# Designing a minibinder for a formylmethanofuran dehydrogenase subunit E domain-containing protein

The target, from the TACK group of archaea: MEPSKEQVERAVSYHGHYGPFLMLGLKAFLYAKSVLGNVTGCELYTVGRKPYLCTIDGVKAISDCKIDIFDGKSLQLVFYNGDQRVKMTLKPEYLSRYLDRPWDELKKLADEVLEKDVSLLFDIIFLPTSMGG

The starting binder: SYEDLSNEELLRLIDYYYERADYARYRDGDEYERLRREYERRGDEAFNELARRVRGRSARIYNRMQYYHQMYRSGGEISAERFVEELRELLAQ

In silico complex, binder last:
């Protein structure tokens, strides 16, 4: 589901800046909500620094879901509603594209995240794993 | 004292403290809130010492440093390491 203008504005206001990781969090949450119906929590596996952590604000700006942060090497969000889980892992080429960019590139990159289907940005796996590969 | 440190040592302290402040910001609990505030304070002190040194040398570079600091502290999507690189480039002018 695409974010509304109001949801994007709420996320930017909550975070204080418009950027690609904020939008990744927002879009990932909205997708998870669309497939789970409700999202009670999220396990985030990522590097414990900015800009990776900016993703958290994208989720928290429009939800009260619980977020637990664990060490990881990329950006992986596991959203859950009871036993139903969806794991969303940012594809390496997009991580490389968005990580540590100059200030003046961030708006363009955030716009790109908003425009792309979430399935192009993330590898998406439903748990328990019932799908092949 | 930060007054006794080189510019490069201060830049490393800014990187160190801001990275840890960013980590603590996104954790729940009074302990993490306390750590965030302390780390931000220490990072700000190191930054302010660098800015103080530049103010007597160049108002233009000083104003630019303050702008980048405001951008970083307002939640900008760059790492502490990248922020420090931006400062290092300004200081080399």
């Amino acid at each position: 589901m695409e974010p509304s203008k109001e949801q994007v504005e709420r996320a930017v206001s909550y975070h204080g800046h418009y950027g690609p990781f904020l939008m990744l969090g927002l879009k990932a949450f909205l997708y998870a909500k669309s497939v789970l119906g409700n999202v009670t929590g999220c396990e985030l596996y990522t590097v414990g620094r900015k800009p990776y952590l900016c993703t958290i604000d994208g989720v928290k700006a429009i939800s009260d879901c619980k977020i637990d942060i664990f060490d990881g090497k990329s950006l992986q969000l596991v959203f859950y509603n009871g036993d139903q889980r969806v794991k969303m892992t940012l594809k390496p080429e997009y991580l490389s594209r968005y990580l540590d960019r100059p200030w003046d590139e961030l708006k363009k990159l955030a716009d790109e995240v908003l425009e792309k289907d979430v399935s192009l940005l993330f590898d998406i796996i439903f748990l328990p794993t019932s799908m092949g590969g | 004292s930060y007054e006794d440190l080189s510019n490069e040592e201060l830049l490393r302290l800014i990187d160190y403290y801001y990275e840890r402040a960013d980590y603590a910001r996104y954790r729940d609990g009074d302990e993490y809130e306390r750590l965030r505030r302390e780390y931000e304070r220490r990072g700000d002190e190191a930054f302010n010492e660098l800015a103080r040194r530049v103010r007597g040398r160049s108002a233009r570079i000083y104003n630019r440093m303050q702008y980048y600091h405001q951008m970083y502290r307002s939640g900008g999507e760059i790492s502490a390491e990248r922020f420090v690189e931006e400062l290092r480039e300004l200081l080399a002018q």

All structures and effects on binding here come from calculation rather than experiment.

## The binder's loops and helix 4

Problem: How does a mutant with the binder loop substitutions Arg27Lys and Glu77Asn compare with the starting design?

Solution: It comes out behind in the prediction, with no reliable placement on the target. In the starting design, which remains the current lead, Arg27 rests against target Ile69, and Glu77 hydrogen-bonds to the backbone of target Phe21 and Leu22. Either shorter replacement could be responsible.

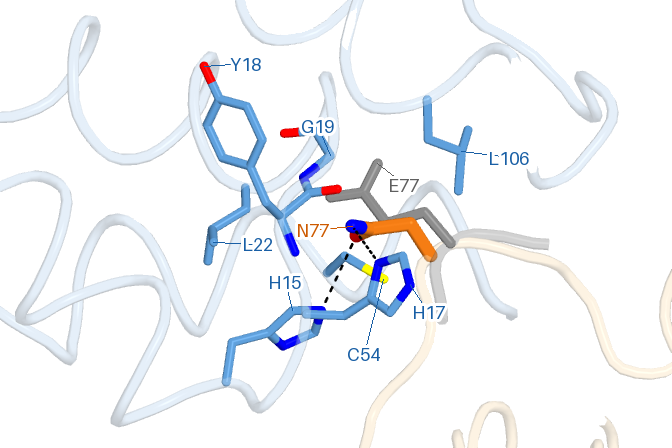
Glu77Asn near target His17, Gly19, Leu22 and Cys54, with the old side chain gray, the new one orange and target residues blue. Each close-up shows one of several predicted models, with close polar atoms joined by dashes; the text goes by what most predictions agree on, which may be fewer bonds.

Problem: What does Arg82Lys do in helix 4?

Solution: It is predicted to be advantageous and joins the current lead. Arginine only grazes target Asp100, whereas lysine settles against it, perhaps fitting better while keeping the complementary charge.

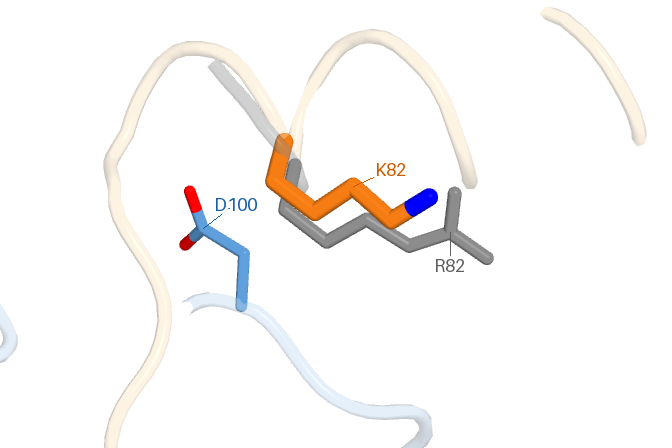
Arg82Lys beside target Asp100.

Problem: How does Tyr68Phe in helix 3 fare together with Glu77Lys?

Solution: The pair is predicted to be severely damaging, and no dependable complex emerges. Tyr68, which leans on target Trp103, loses its hydroxyl, while position 77 reverses charge. A cation may suit the backbone site there poorly, but the effects are not separated.

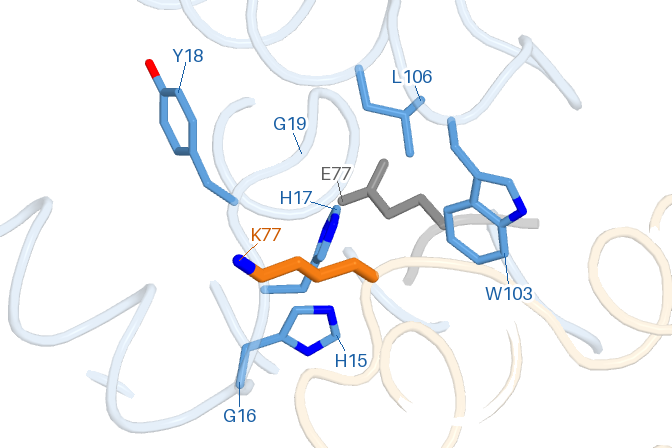
Glu77Lys laid onto the earlier design's pose, near target His15, His17 and Gly19.

## Around target Trp103

Problem: What follows from Ile78Trp in the loop after helix 3?

Solution: This mutant comes out ahead in the prediction and becomes the current lead. Tryptophan keeps isoleucine's contact with target Trp103 and adds a hydrogen bond to the backbone of target Arg101, which isoleucine's side chain cannot make. That apparently outweighs binder Tyr72 losing touch with Trp103.

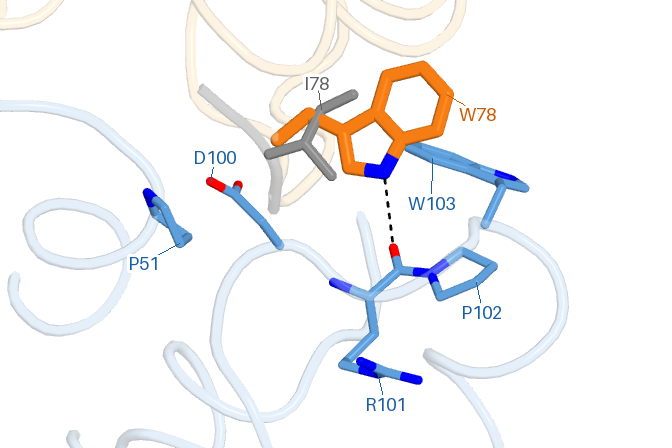
Ile78Trp beside target Arg101 and Trp103.

Problem: How does Met71Phe in helix 3 perform?

Solution: It is predicted to be strongly advantageous and is carried forward. In the current lead, methionine meets only target Trp103. Phenylalanine also reaches target His17 and Leu106, and binder Tyr67 now meets Trp103. The broad ring probably fills this largely hydrophobic patch better.

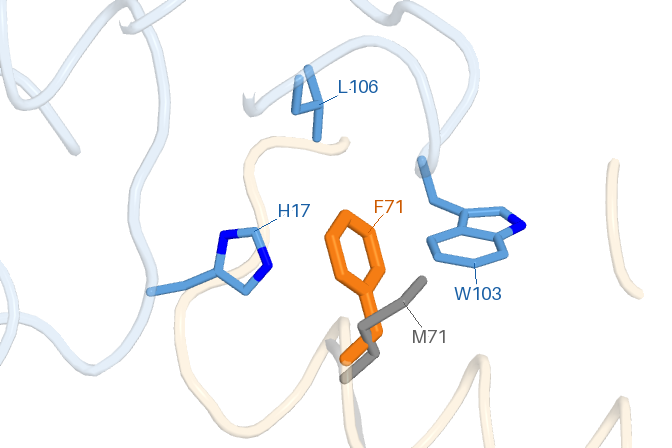
Met71Phe among target His17, Trp103 and Leu106.

## The Lys50 and His17 surface

Problem: What happens with Tyr72Trp and Ser74Tyr, both in helix 3?

Solution: The mutant falls far behind in the prediction, and its position on the target is uncertain. Tyr72 lies against target Lys50, and Ser74 shares a backbone hydrogen bond with target His17. Either larger side chain might disturb this fit.

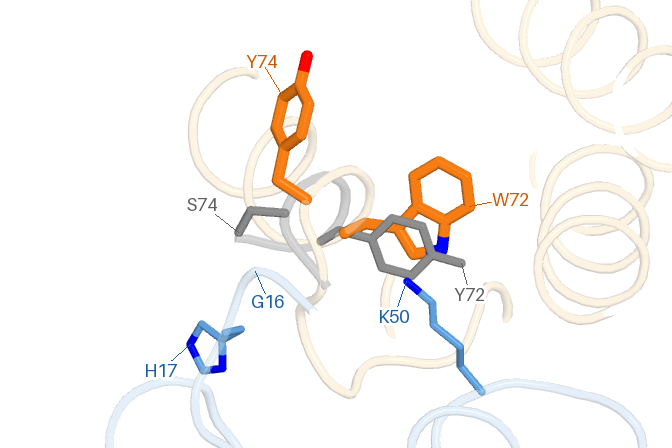
Ser74Tyr and Tyr72Trp near target Gly16, His17 and Lys50.

Problem: And Glu19Asn in helix 1, combined with Glu77Lys?

Solution: Heavy damage is predicted, again without a trustworthy pose. Asparagine cannot keep Glu19's salt bridge to target Arg49. Both mutants carrying Lys77 fare badly, which casts suspicion on it without isolating it.

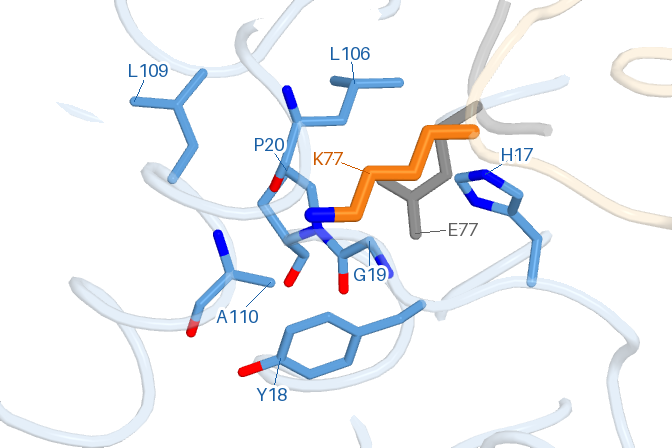
Glu77Lys laid onto the earlier design's pose, near target His17, Gly19 and Pro20.

Problem: What does Tyr72Trp do alone?

Solution: It is predicted to be highly damaging, enough perhaps to account for the earlier pair's result. Like tyrosine, tryptophan lies against target Lys50 and hydrogen-bonds to it through the backbone, so the contacts do not explain the loss.

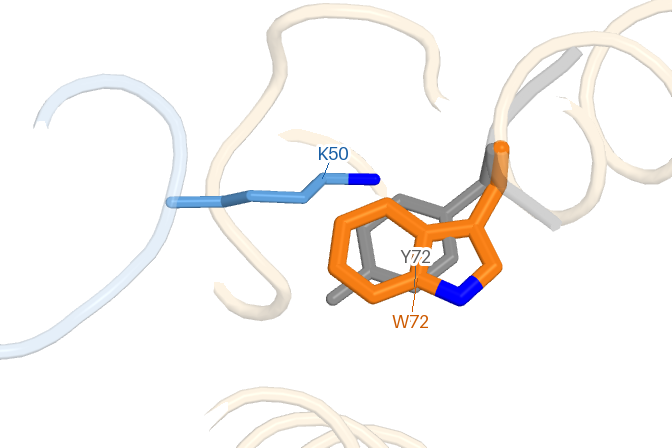
Tyr72Trp beside target Lys50.

Problem: What about Ser74Tyr alone?

Solution: It comes out behind in the prediction, though less severely. The backbone hydrogen bond to target His17 disappears, and tyrosine merely brushes target His15, Gly16 and His17. A small residue probably lets the backbones approach more closely.

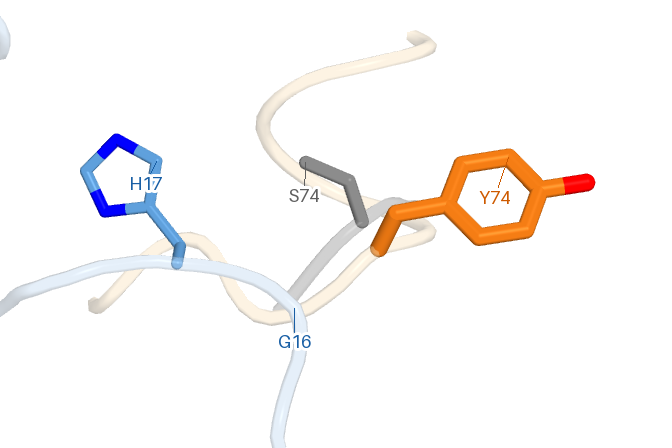
Ser74Tyr near target Gly16 and His17.

## Helices 1 and 3

Problem: How does Asp22Val in helix 1 fare?

Solution: It is predicted to be very damaging, with no convincing docked arrangement. Aspartate sits against target Lys50. Valine removes a negative charge beside that lysine and is less suited to a helix, and either could matter.

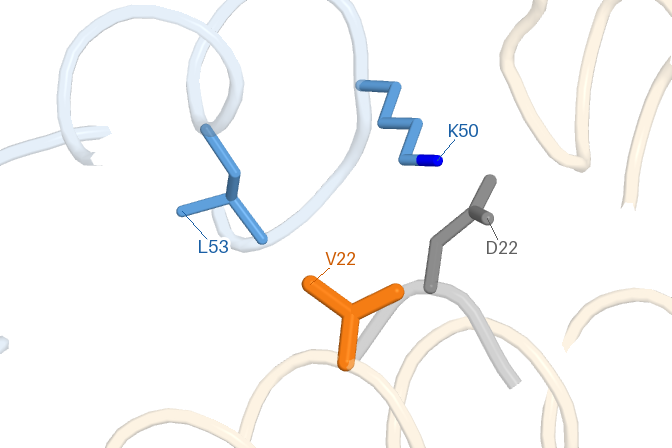
Asp22Val near target Lys50 and Leu53.

Problem: What is the effect of Tyr68Leu in helix 3?

Solution: It is predicted to be tolerated, with no clear gain, so the current lead stays. Leucine only skims target Trp103 where tyrosine rests against it, suggesting that this ring contributes little.

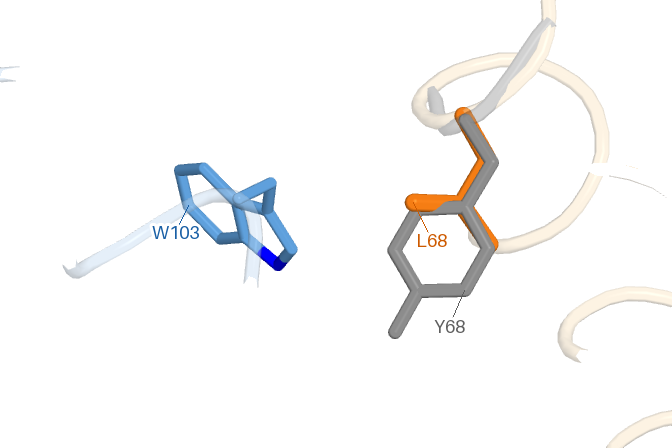
Tyr68Leu beside target Trp103.

Problem: How does Glu19Asp in helix 1 compare?

Solution: It comes out about level in the prediction and is not adopted. The shorter acid keeps the salt bridge to target Arg49, so exact length seems unimportant.

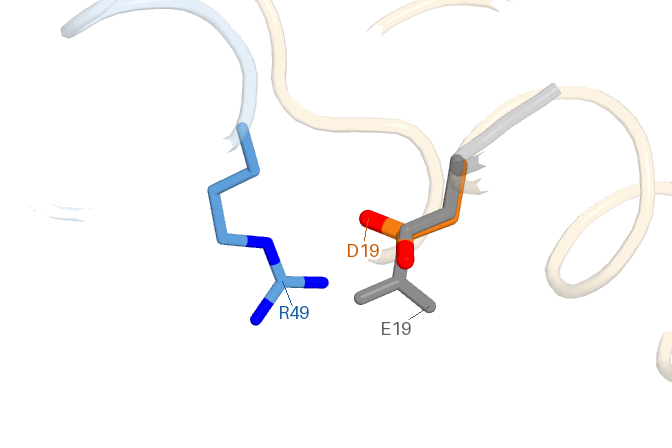
Glu19Asp beside target Arg49.

Problem: What does Arg25Tyr do in the same helix?

Solution: The prediction puts it behind the current lead. Arginine forms a salt bridge with target Asp57, whereas neutral tyrosine hardly reaches it. Losing the charge pair is the likely cost.

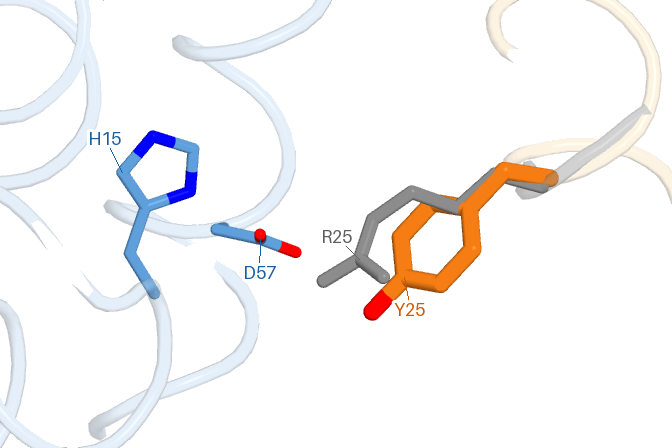
Arg25Tyr near target His15 and Asp57.

Problem: What happens when Tyr67Ile accompanies Tyr68Leu in helix 3?

Solution: The pair is predicted to be advantageous, and both enter the current lead. Like the tyrosines, both aliphatic residues contact target Trp103, and binder Arg64 now joins them. Smaller side chains may let the helix nestle closer. Since Tyr68Leu alone changes little, the gain probably comes from Ile67 or the combination.

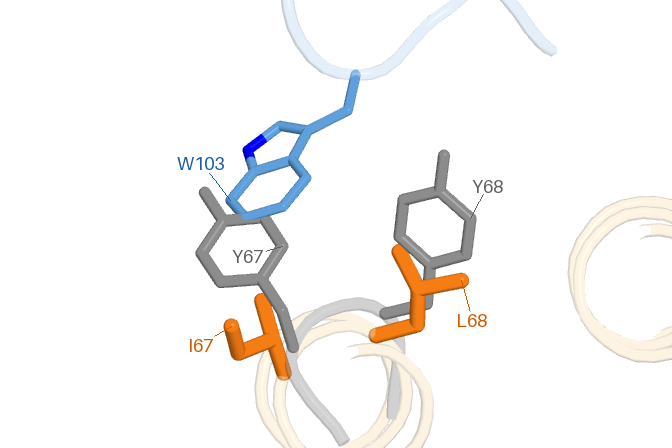
Tyr67Ile and Tyr68Leu beside target Trp103.

## The loops and the end of helix 3

Problem: How do the loop substitution Arg27Gly and Tyr72Phe in helix 3 fare together?

Solution: They come out far behind in the prediction. Arg27 lies against target Ile69 and hydrogen-bonds to its backbone, while glycine holds no lasting contact. Phe72 keeps the backbone hydrogen bond to target Lys50 but no longer rests against it. Either loss could be decisive.

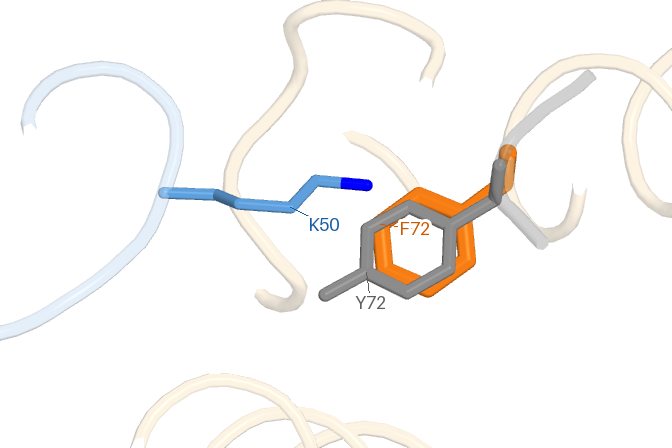
Tyr72Phe beside target Lys50.

Problem: What does Phe71His do in helix 3?

Solution: It is predicted to be severely damaging. Histidine still meets target His17 and Trp103 but misses Leu106. Binder Arg64 and Ile67 also lose Trp103, and Ser74 loses its backbone bond to His17. A smaller, more polar ring seems unable to seat the helix as well.

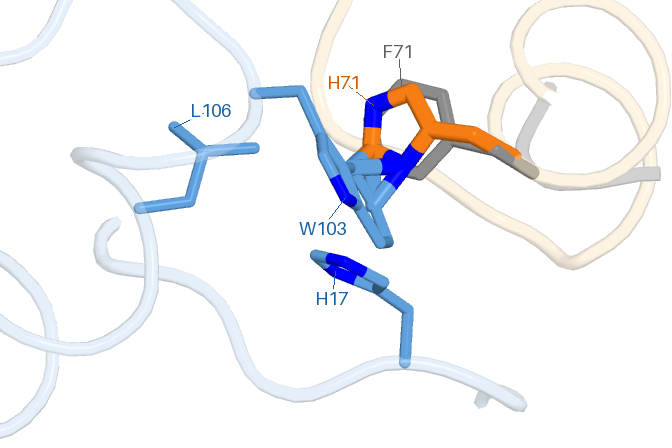
Phe71His among target His17, Trp103 and Leu106.

Problem: What is the effect of Glu77Gln in the loop after helix 3?

Solution: This mutant lands far behind in the prediction. Glutamine keeps the hydrogen bonds to the backbone of target Phe21 and Leu22 and adds one to His17. However, it no longer nestles against target Pro20 and Phe21, and binder Arg27 stops resting on target Ile69. The site starts a target helix, where exposed backbone NH groups likely prefer a negative charge.

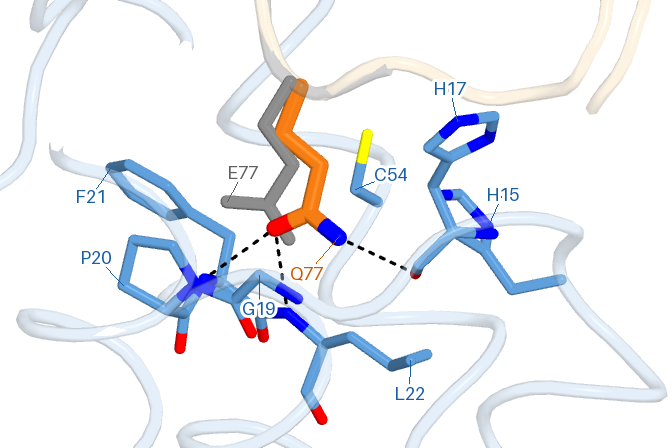
Glu77Gln near target His17, Pro20, Phe21 and Leu22.

Problem: How does Arg27Tyr fare in the loop after helix 1?

Solution: It is predicted to be strongly damaging. Tyrosine keeps neither arginine's close fit to target Ile69 nor its hydrogen bond, and binder Ser74 loses its bond to target His17. Arginine's reach and hydrogen-bonding tip probably both help.

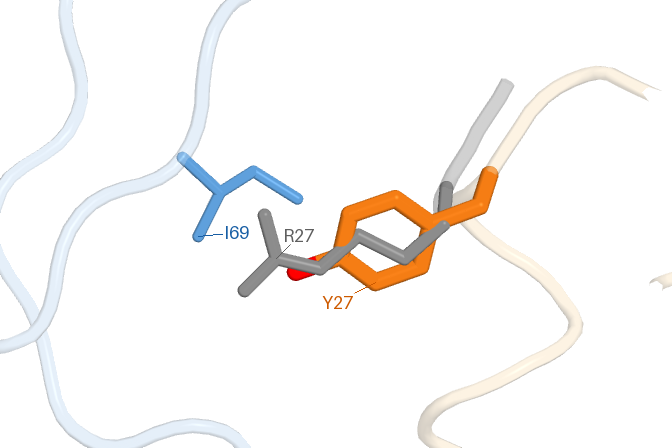
Arg27Tyr near target Ile69.

## What this target wants from a binder

The best design carries Tyr67Ile, Tyr68Leu, Met71Phe, Ile78Trp and Arg82Lys. It comes out far ahead of the start in the prediction, with a confidently modelled interface.

Its sequence: SYEDLSNEELLRLIDYYYERADYARYRDGDEYERLRREYERRGDEAFNELARRVRGRSARIYNRMQILHQFYRSGGEWSAEKFVEELRELLAQ

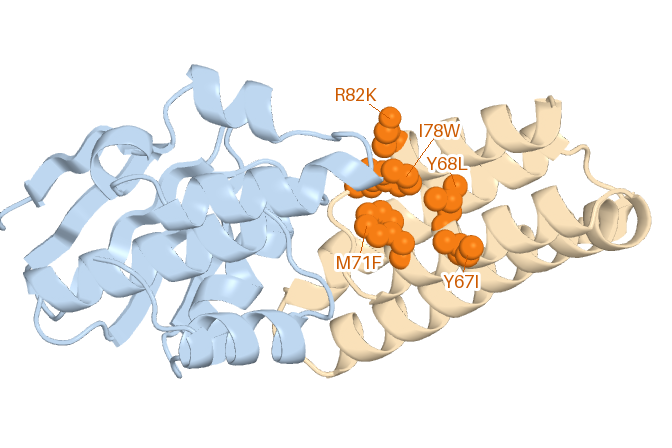
The final complex, with the target pale blue, the binder pale orange and side chains that differ from the start as orange spheres.

The predictions favor hydrophobic cover around target Trp103: phenylalanine at binder position 71, tryptophan at 78, and the aliphatic pair Ile67 and Leu68. They also favor glutamate at 77 against the backbone of target Phe21 and Leu22, a small residue at 74, and tyrosine at 72 beside target Lys50.

Elsewhere they favor complementary charge, with binder Asp22 by target Lys50, Arg25 by Asp57 and Lys82 by Asp100. Either acid serves at 19, and arginine suits 27, by target Ile69. Binder Tyr23, Tyr26, Gly75, Gly76 and Ser79 also make contacts but are untested.

The predictions argue against neutralizing Asp22, Arg25 or Glu77, against histidine at 71, and against tryptophan at 72 or tyrosine at 27 or 74.